Interviewer: How does a small helical binder grip a surface where exposed aromatic and aliphatic side chains lie among charged ones? That is the problem posed by this SpoIIAA-like protein from Bacteroidota.

The target sequence is: MLTKITDVPDYVAAFKATGEVDKDDYKNILMPEVERIDKEHGHIHFLYMLETPVKNFSVGAWIEDAWTGLKHYRGWKKIAIVTNEQAVETITDKIGAIIPGETKGFRLSELEVAKKWVASEN

The starting minibinder is: ESLREQILRLVIEGGPENEERIEELMRRYVRQQPSEMELRIMELLIEMIAILYAESEEQREARRRVLRSFRELVEEELRRRAAAAQ

Modelled complex:
Amino acid sequence: MLTKITDVPDYVAAFKATGEVDKDDYKNILMPEVERIDKEHGHIHFLYMLETPVKNFSVGAWIEDAWTGLKHYRGWKKIAIVTNEQAVETITDKIGAIIPGETKGFRLSELEVAKKWVASEN
Amino acid sequence: ESLREQILRLVIEGGPENEERIEELMRRYVRQQPSEMELRIMELLIEMIAILYAESEEQREARRRVLRSFRELVEEELRRRAAAAQ
Repeated sequence: MLTKITDVPDYVAAFKATGEVDKDDYKNILMPEVERIDKEHGHIHFLYMLETPVKNFSVGAWIEDAWTGLKHYRGWKKIAIVTNEQAVETITDKIGAIIPGETKGFRLSELEVAKKWVASEN
Repeated sequence: ESLREQILRLVIEGGPENEERIEELMRRYVRQQPSEMELRIMELLIEMIAILYAESEEQREARRRVLRSFRELVEEELRRRAAAAQ
């Protein structure tokens, strides 16, 4: 299940993933918000909180959305990945090498720090 | 189902029995001349699968071999493009 995190500035696309995440969650919840912010601001601040392992995502749910997002949007300014997965730093480093912005990993206990960082201009 | 989708699905399924098929598909994918950005995104997605889906040592090793093979193909292809641009 994918739900919006709403206690962030309106230029931040923020989501929490719990349980199983499917293609409709990405299509109906995540992508419209990212597209709105890209259109309204020309740059995207993004926070993704993974309370569920990525293997609970269907192949269509994350692969095609990740492909489309990384390929299509050039406005990525900041990406915060909030998860207790041990590999988070490796993943965020690799994403940061592809996009023009900054990418940073945070533990689930650091959610409020992640919100401040992703909303900051620096 | 595109070559990209076929490759990524097989990497998620894992196991050494898929490696030869994946390598064949990867060579076909690179021959389609994806952009450098597409090649790097594909490499990233394979690496993420190798990190996030590995449940056994056999699966982990098989996915690492696939990732290494794709990196070699990408490096070779980008070198070829750089030489052709001179």

Designer: It has to cover the greasy surface while accommodating the charges. All structures and effects here are computed, by comparing predicted interfaces, and none is measured. Each candidate carries replacements in the binder and is judged against the parent, the best design so far.

Interviewer: How do you rate p.Glu38Ala?

Designer: Harmful, the prediction says. In the binder's third helix, Glu38 lies against target Trp67 and forms a salt bridge with target Lys71. Alanine offers neither reach nor charge, which may be why no reliable complex emerges.

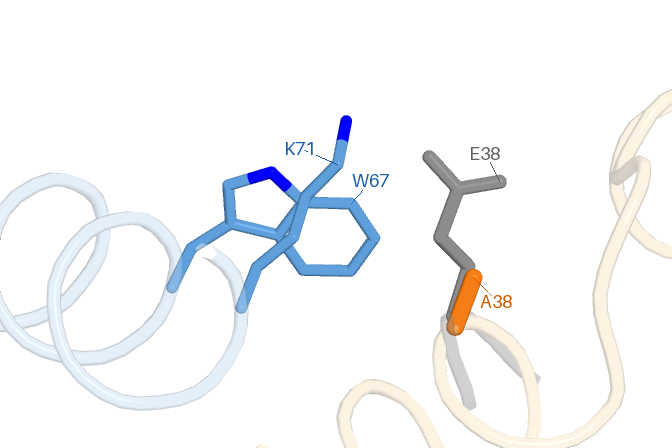
p.Glu38Ala laid onto the parent's pose near Trp67 and Lys71, with the old side chain gray, the new orange and target residues blue. The close-ups each come from a single predicted structure, whose polar contacts are dashed; some don't hold up in repeat predictions, and the text doesn't count them.

Interviewer: Imagine a candidate with p.Tyr29Trp and p.Met48Leu. How does its affinity compare?

Designer: It is predicted to be higher, so this becomes the parent. In the second helix, Tyr29 only grazes target Trp67, whereas the larger tryptophan rests against it. In the third, position 48 trades target Trp62 for Ile91. Either change could improve the hydrophobic fit.

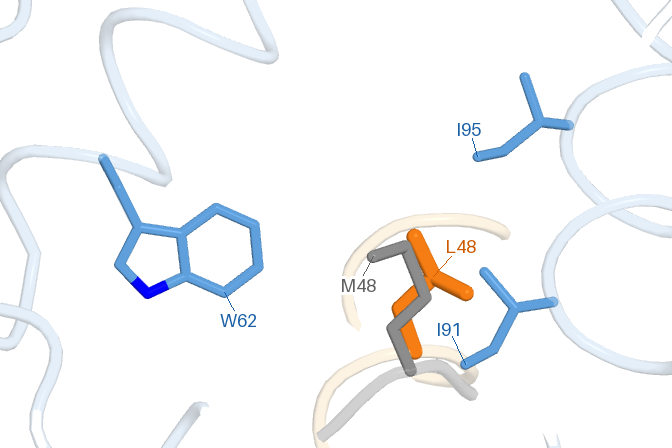
p.Met48Leu with target Trp62, Ile91 and Ile95.

Interviewer: Do p.Leu45Tyr, p.Ala50Gly and p.Leu52Phe make a better or worse binder?

Designer: A better one in the model, and all three third-helix replacements carry forward. Leu45 touches target Trp67; tyrosine instead meets Trp62, Asp65 and Ala66, hydrogen bonding to Asp65 and its backbone. Phe52 keeps target Val54 and Ile91 and adds Trp62 and Glu85. Position 50 makes no lasting contact either way. The rings plausibly help, but the credit cannot be divided.

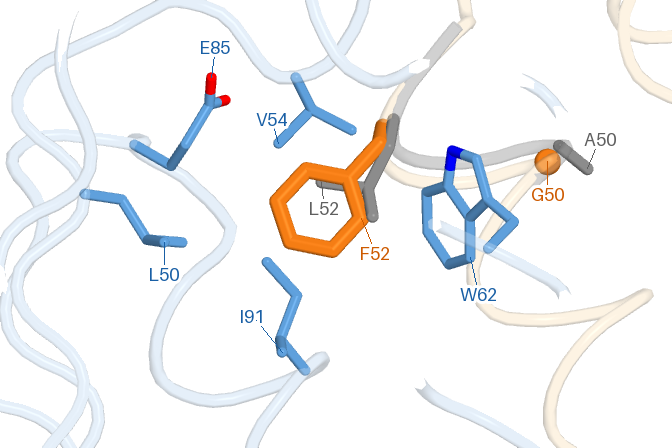
p.Leu52Phe and p.Ala50Gly with target Leu50, Val54, Trp62, Glu85 and Ile91.

Interviewer: What is your rating of p.Met37Leu, p.Tyr45Trp and p.Phe52Ile?

Designer: Most likely harmful to binding. In the third helix, Leu37 keeps methionine's contacts with target Leu70 and Tyr73. Trp45 hydrogen bonds to the backbone of target Trp62 but gives up the bonds to Asp65, while Ile52 loses target Glu85 and Ile91. Either loss could matter.

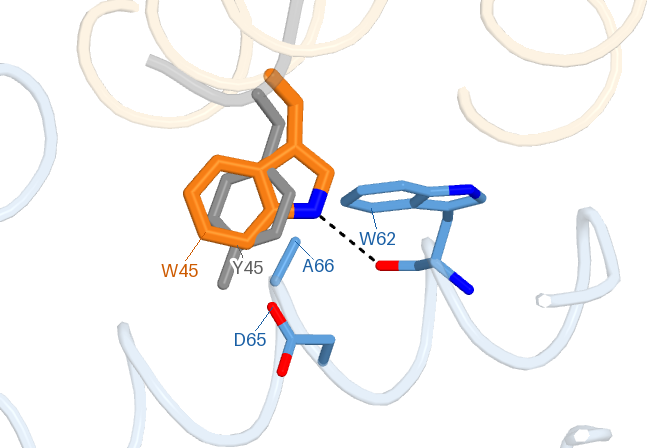
p.Tyr45Trp with target Trp62, Asp65 and Ala66.

Interviewer: Suppose the parent takes p.Leu44Val and p.Tyr53Trp.

Designer: Predicted affinity is far lower. The shorter Val44, in the third helix, keeps target Lys94 and Ile98 but loses Ile95 and Ile99. In the following loop, Tyr53 hydrogen bonds to target Trp62 and the backbone of Val54 and Phe57. Tryptophan still fits against the surface but makes none of those bonds.

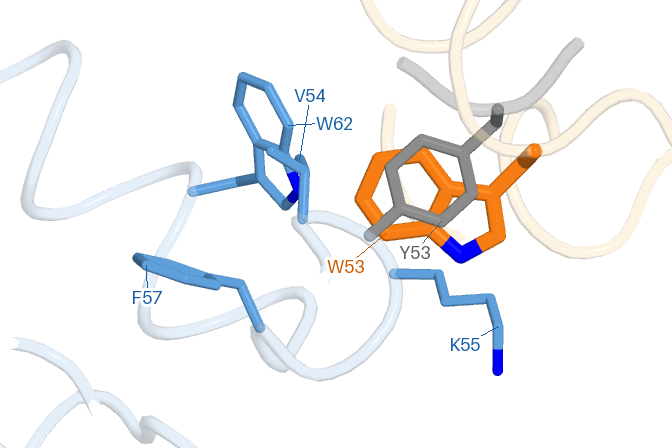
p.Tyr53Trp with target Val54, Lys55, Phe57 and Trp62.

Interviewer: Is the binder better or worse with p.Tyr45Ile alone?

Designer: Worse, by prediction. Isoleucine touches target Trp62 and Trp67 but loses Ala66 and cannot hydrogen bond to Asp65. This isolated change suggests that tyrosine's ring and hydroxyl suit a spot that is partly greasy and partly polar.

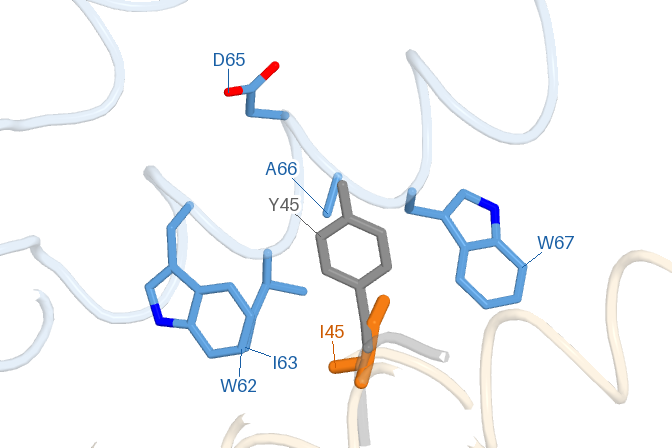
p.Tyr45Ile with target Trp62, Asp65, Ala66 and Trp67.

Interviewer: How would you rate p.Glu5Phe?

Designer: Neutral, most likely, so the parent stays. This first-helix position exchanges target Ile63 for Val59, apparently swapping one hydrophobic contact for an equivalent.

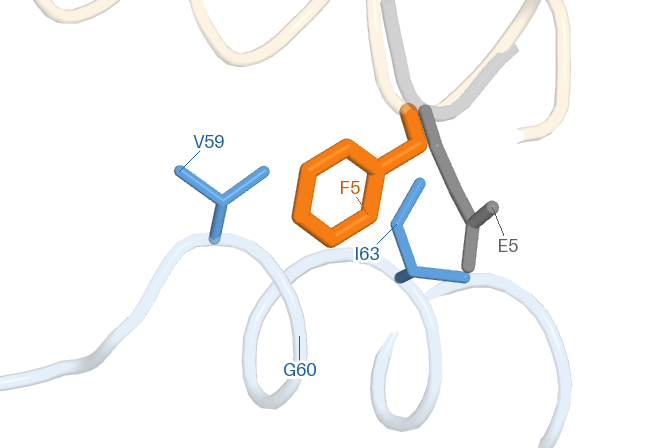
p.Glu5Phe with target Val59, Gly60 and Ile63.

Interviewer: Picture the parent with only p.Glu38Lys.

Designer: Its expected affinity is far lower, and the model finds no dependable docking. In this parent Glu38 touches target Leu70 without the earlier salt bridge. Target Lys71 and Arg74 are on that same stretch, so a positive charge may be repelled, though that is an inference.

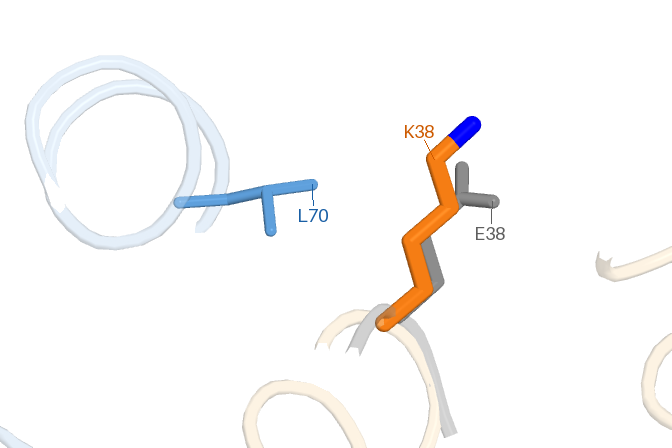
p.Glu38Lys laid onto the parent's pose near target Leu70.

Interviewer: Better or worse with p.Met37His and p.Leu48Tyr?

Designer: Far worse in the prediction, with no trustworthy placement. Met37 normally lies against target Leu70 and Tyr73, and Leu48 against Trp62 and Ile95. Histidine may be too polar, or tyrosine too bulky, for these hydrophobic surroundings.

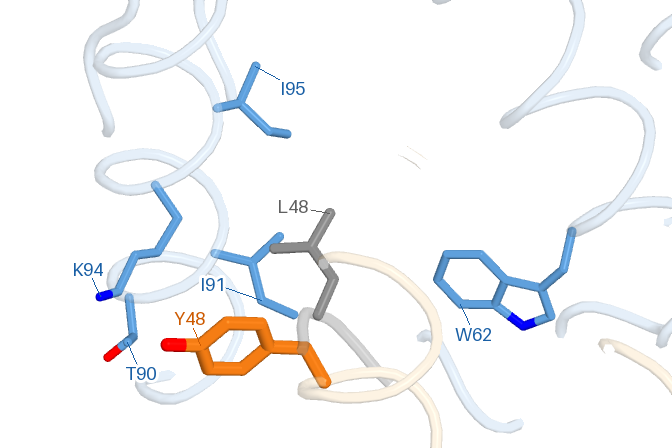
p.Leu48Tyr with target Trp62, Ile91, Lys94 and Ile95.

Interviewer: What rating does p.Leu8Phe get?

Designer: Beneficial, the model indicates, and it joins the parent. From the first helix, leucine reaches target Ile63, while phenylalanine also covers Trp62 and Ala66. The broader ring probably buries more nonpolar surface.

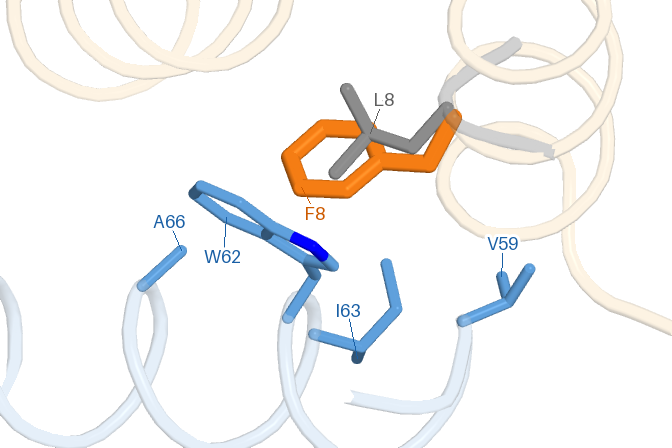
p.Leu8Phe with target Val59, Trp62, Ile63 and Ala66.

Interviewer: Imagine p.Glu38Ala together with p.Tyr53Ala.

Designer: Computed affinity falls far below the parent's, and the binding position becomes uncertain. Alanine removes the side chain that meets target Leu70 at position 38, and the ring and hydroxyl that engage target Val54, Lys55 and Trp62 at position 53. Since p.Glu38Ala already hurts alone, the loop's share is unclear.

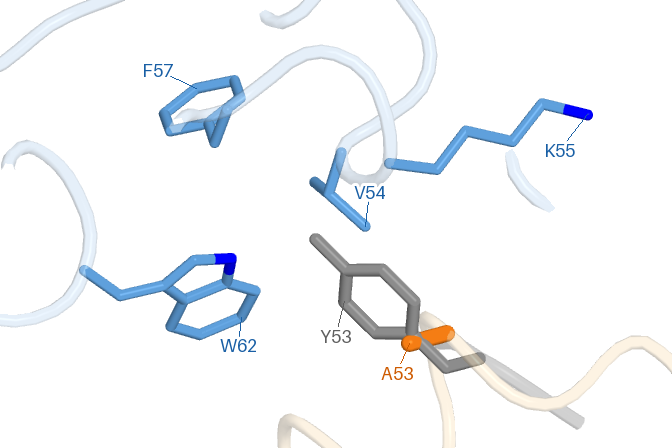
p.Tyr53Ala with target Val54, Lys55, Phe57 and Trp62.

Interviewer: Do p.Phe8Ile, p.Met37Gln and p.Tyr45Leu improve or weaken it?

Designer: They are predicted to weaken it greatly, leaving no credible complex. The candidate gives up both rings that flank target Trp62 and Ala66, along with the hydrogen bonds to Asp65, and puts a polar amide where methionine meets target Leu70 and Tyr73. Any of these could contribute.

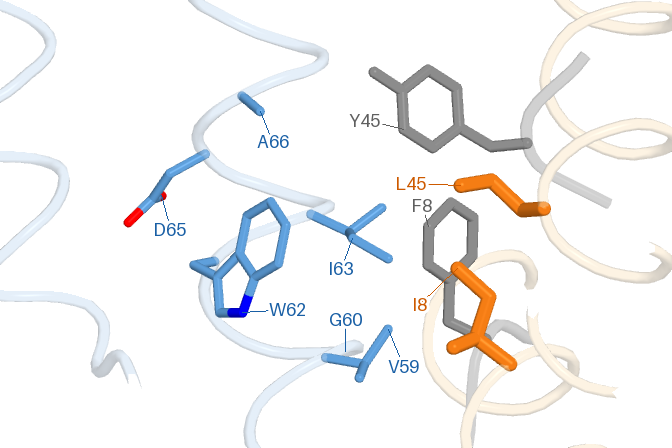
p.Tyr45Leu and p.Phe8Ile with target Trp62, Ile63, Asp65 and Ala66.

Interviewer: Rate p.Glu5Ile with p.Tyr53Phe.

Designer: Very harmful, most likely; the model cannot settle on an arrangement. Glu5 touches target Ile63, and Tyr53 hydrogen bonds to target Trp62 and the Val54 backbone. Position 5 tolerates phenylalanine, so I suspect the missing hydroxyl at 53, although isoleucine at 5 is untested alone.

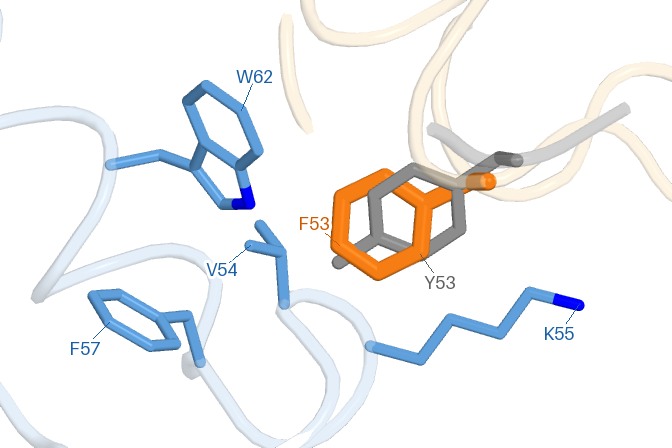
p.Tyr53Phe laid onto the parent's pose near target Val54, Lys55, Phe57 and Trp62.

Interviewer: How does a version differing only by p.Ile46Phe compare?

Designer: Predicted affinity is roughly unchanged, and the parent stays. Although in the third helix, neither side chain holds a contact with the target, so the added ring seems to have nothing to cover.

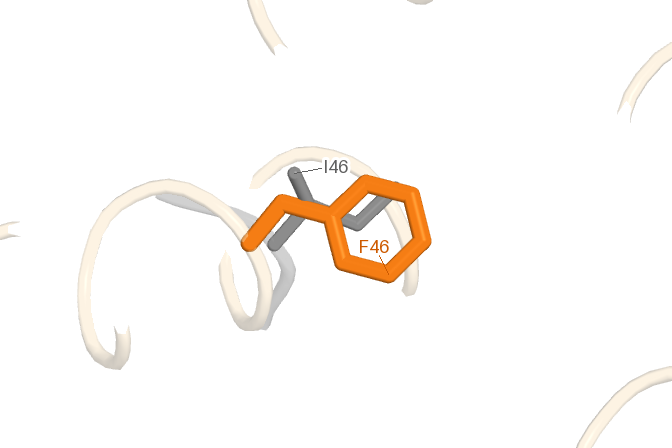
p.Ile46Phe, with no target residue close enough to draw.

Interviewer: Which way do p.Glu38Tyr and p.Arg40Tyr move the binder?

Designer: Toward far worse predicted binding, without a convincing docked structure. These third-helix residues touch target Leu70 and Ile98, respectively. Rigid rings may fit poorly where flexible, charged chains sit, and every candidate that replaces Glu38 suffers.

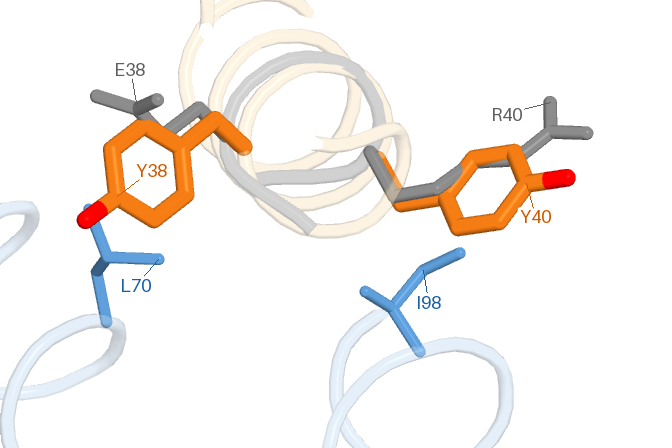
p.Glu38Tyr and p.Arg40Tyr laid onto the parent's pose near target Leu70 and Ile98.

Interviewer: How do you rate p.Glu55Asp?

Designer: Beneficial in the model, so it is carried forward. Neither acid at this loop position keeps a target contact. Elsewhere, binder Arg4 and Trp29 pick up target Trp67, while binder Arg40 leaves target Ile98. The local contacts do not explain the gain.

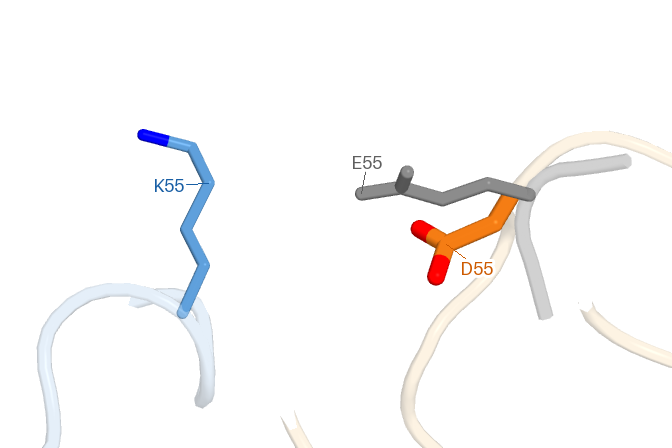
p.Glu55Asp with target Lys55.

Interviewer: Suppose the only difference is p.Ile41Met.

Designer: Expect far lower affinity. In the third helix, Ile41 nestles against target Ala66 and Leu70; methionine meets Trp67 and Lys71 instead. The first helix also loses contacts with target Val59, Trp62 and Ile63, and binder Glu5 nears the like-charged target Glu64. The compact, branched isoleucine may help seat both helices.

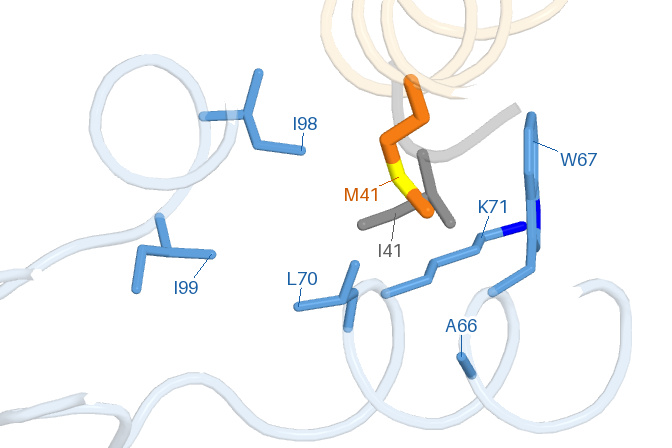
p.Ile41Met with target Ala66, Trp67, Leu70 and Lys71.

Interviewer: Which design is best overall?

Designer: The one combining p.Leu8Phe, p.Tyr29Trp, p.Leu45Tyr, p.Met48Leu, p.Ala50Gly, p.Leu52Phe and p.Glu55Asp. Its interface is confidently modelled, and its predicted binding is far better than the start's.

Its sequence is: ESLREQIFRLVIEGGPENEERIEELMRRWVRQQPSEMELRIMELYIELIGIFYADSEEQREARRRVLRSFRELVEEELRRRAAAAQ

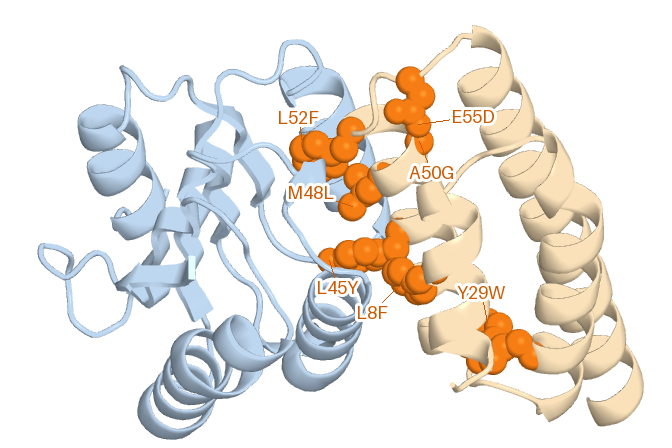
The final complex, with the target pale blue, the binder pale orange and side chains that differ from the start as orange spheres.

Interviewer: So what does this target want from a binder?

Designer: The predictions favor aromatic coverage around target Trp62, from binder Phe8, Tyr45, Phe52 and Tyr53, with Trp29 against target Trp67. Tyrosine is preferred where hydrogen bonds are available: at 45 to target Asp65, and at 53 to target Trp62 and the Val54 backbone. They favor isoleucine at 41, against target Ala66 and Leu70, and leucines at 44 and 48 along the target helix bearing Ile91 and Ile95. Glu38 is worth keeping, and Asp55 helps for unclear reasons. Binder Glu47 keeps a salt bridge to target Lys94, though no candidate tests it.

The predictions argue against alanine or lysine at 38, methionine at 41 and isoleucine at 45. Losing the hydroxyl at 53, shortening 44, enlarging 48 or making 37 polar also looks risky, but that evidence, like the case for Trp29 and Phe52, comes from combined replacements. Extra rings at 5 or 46 bring no predicted gain.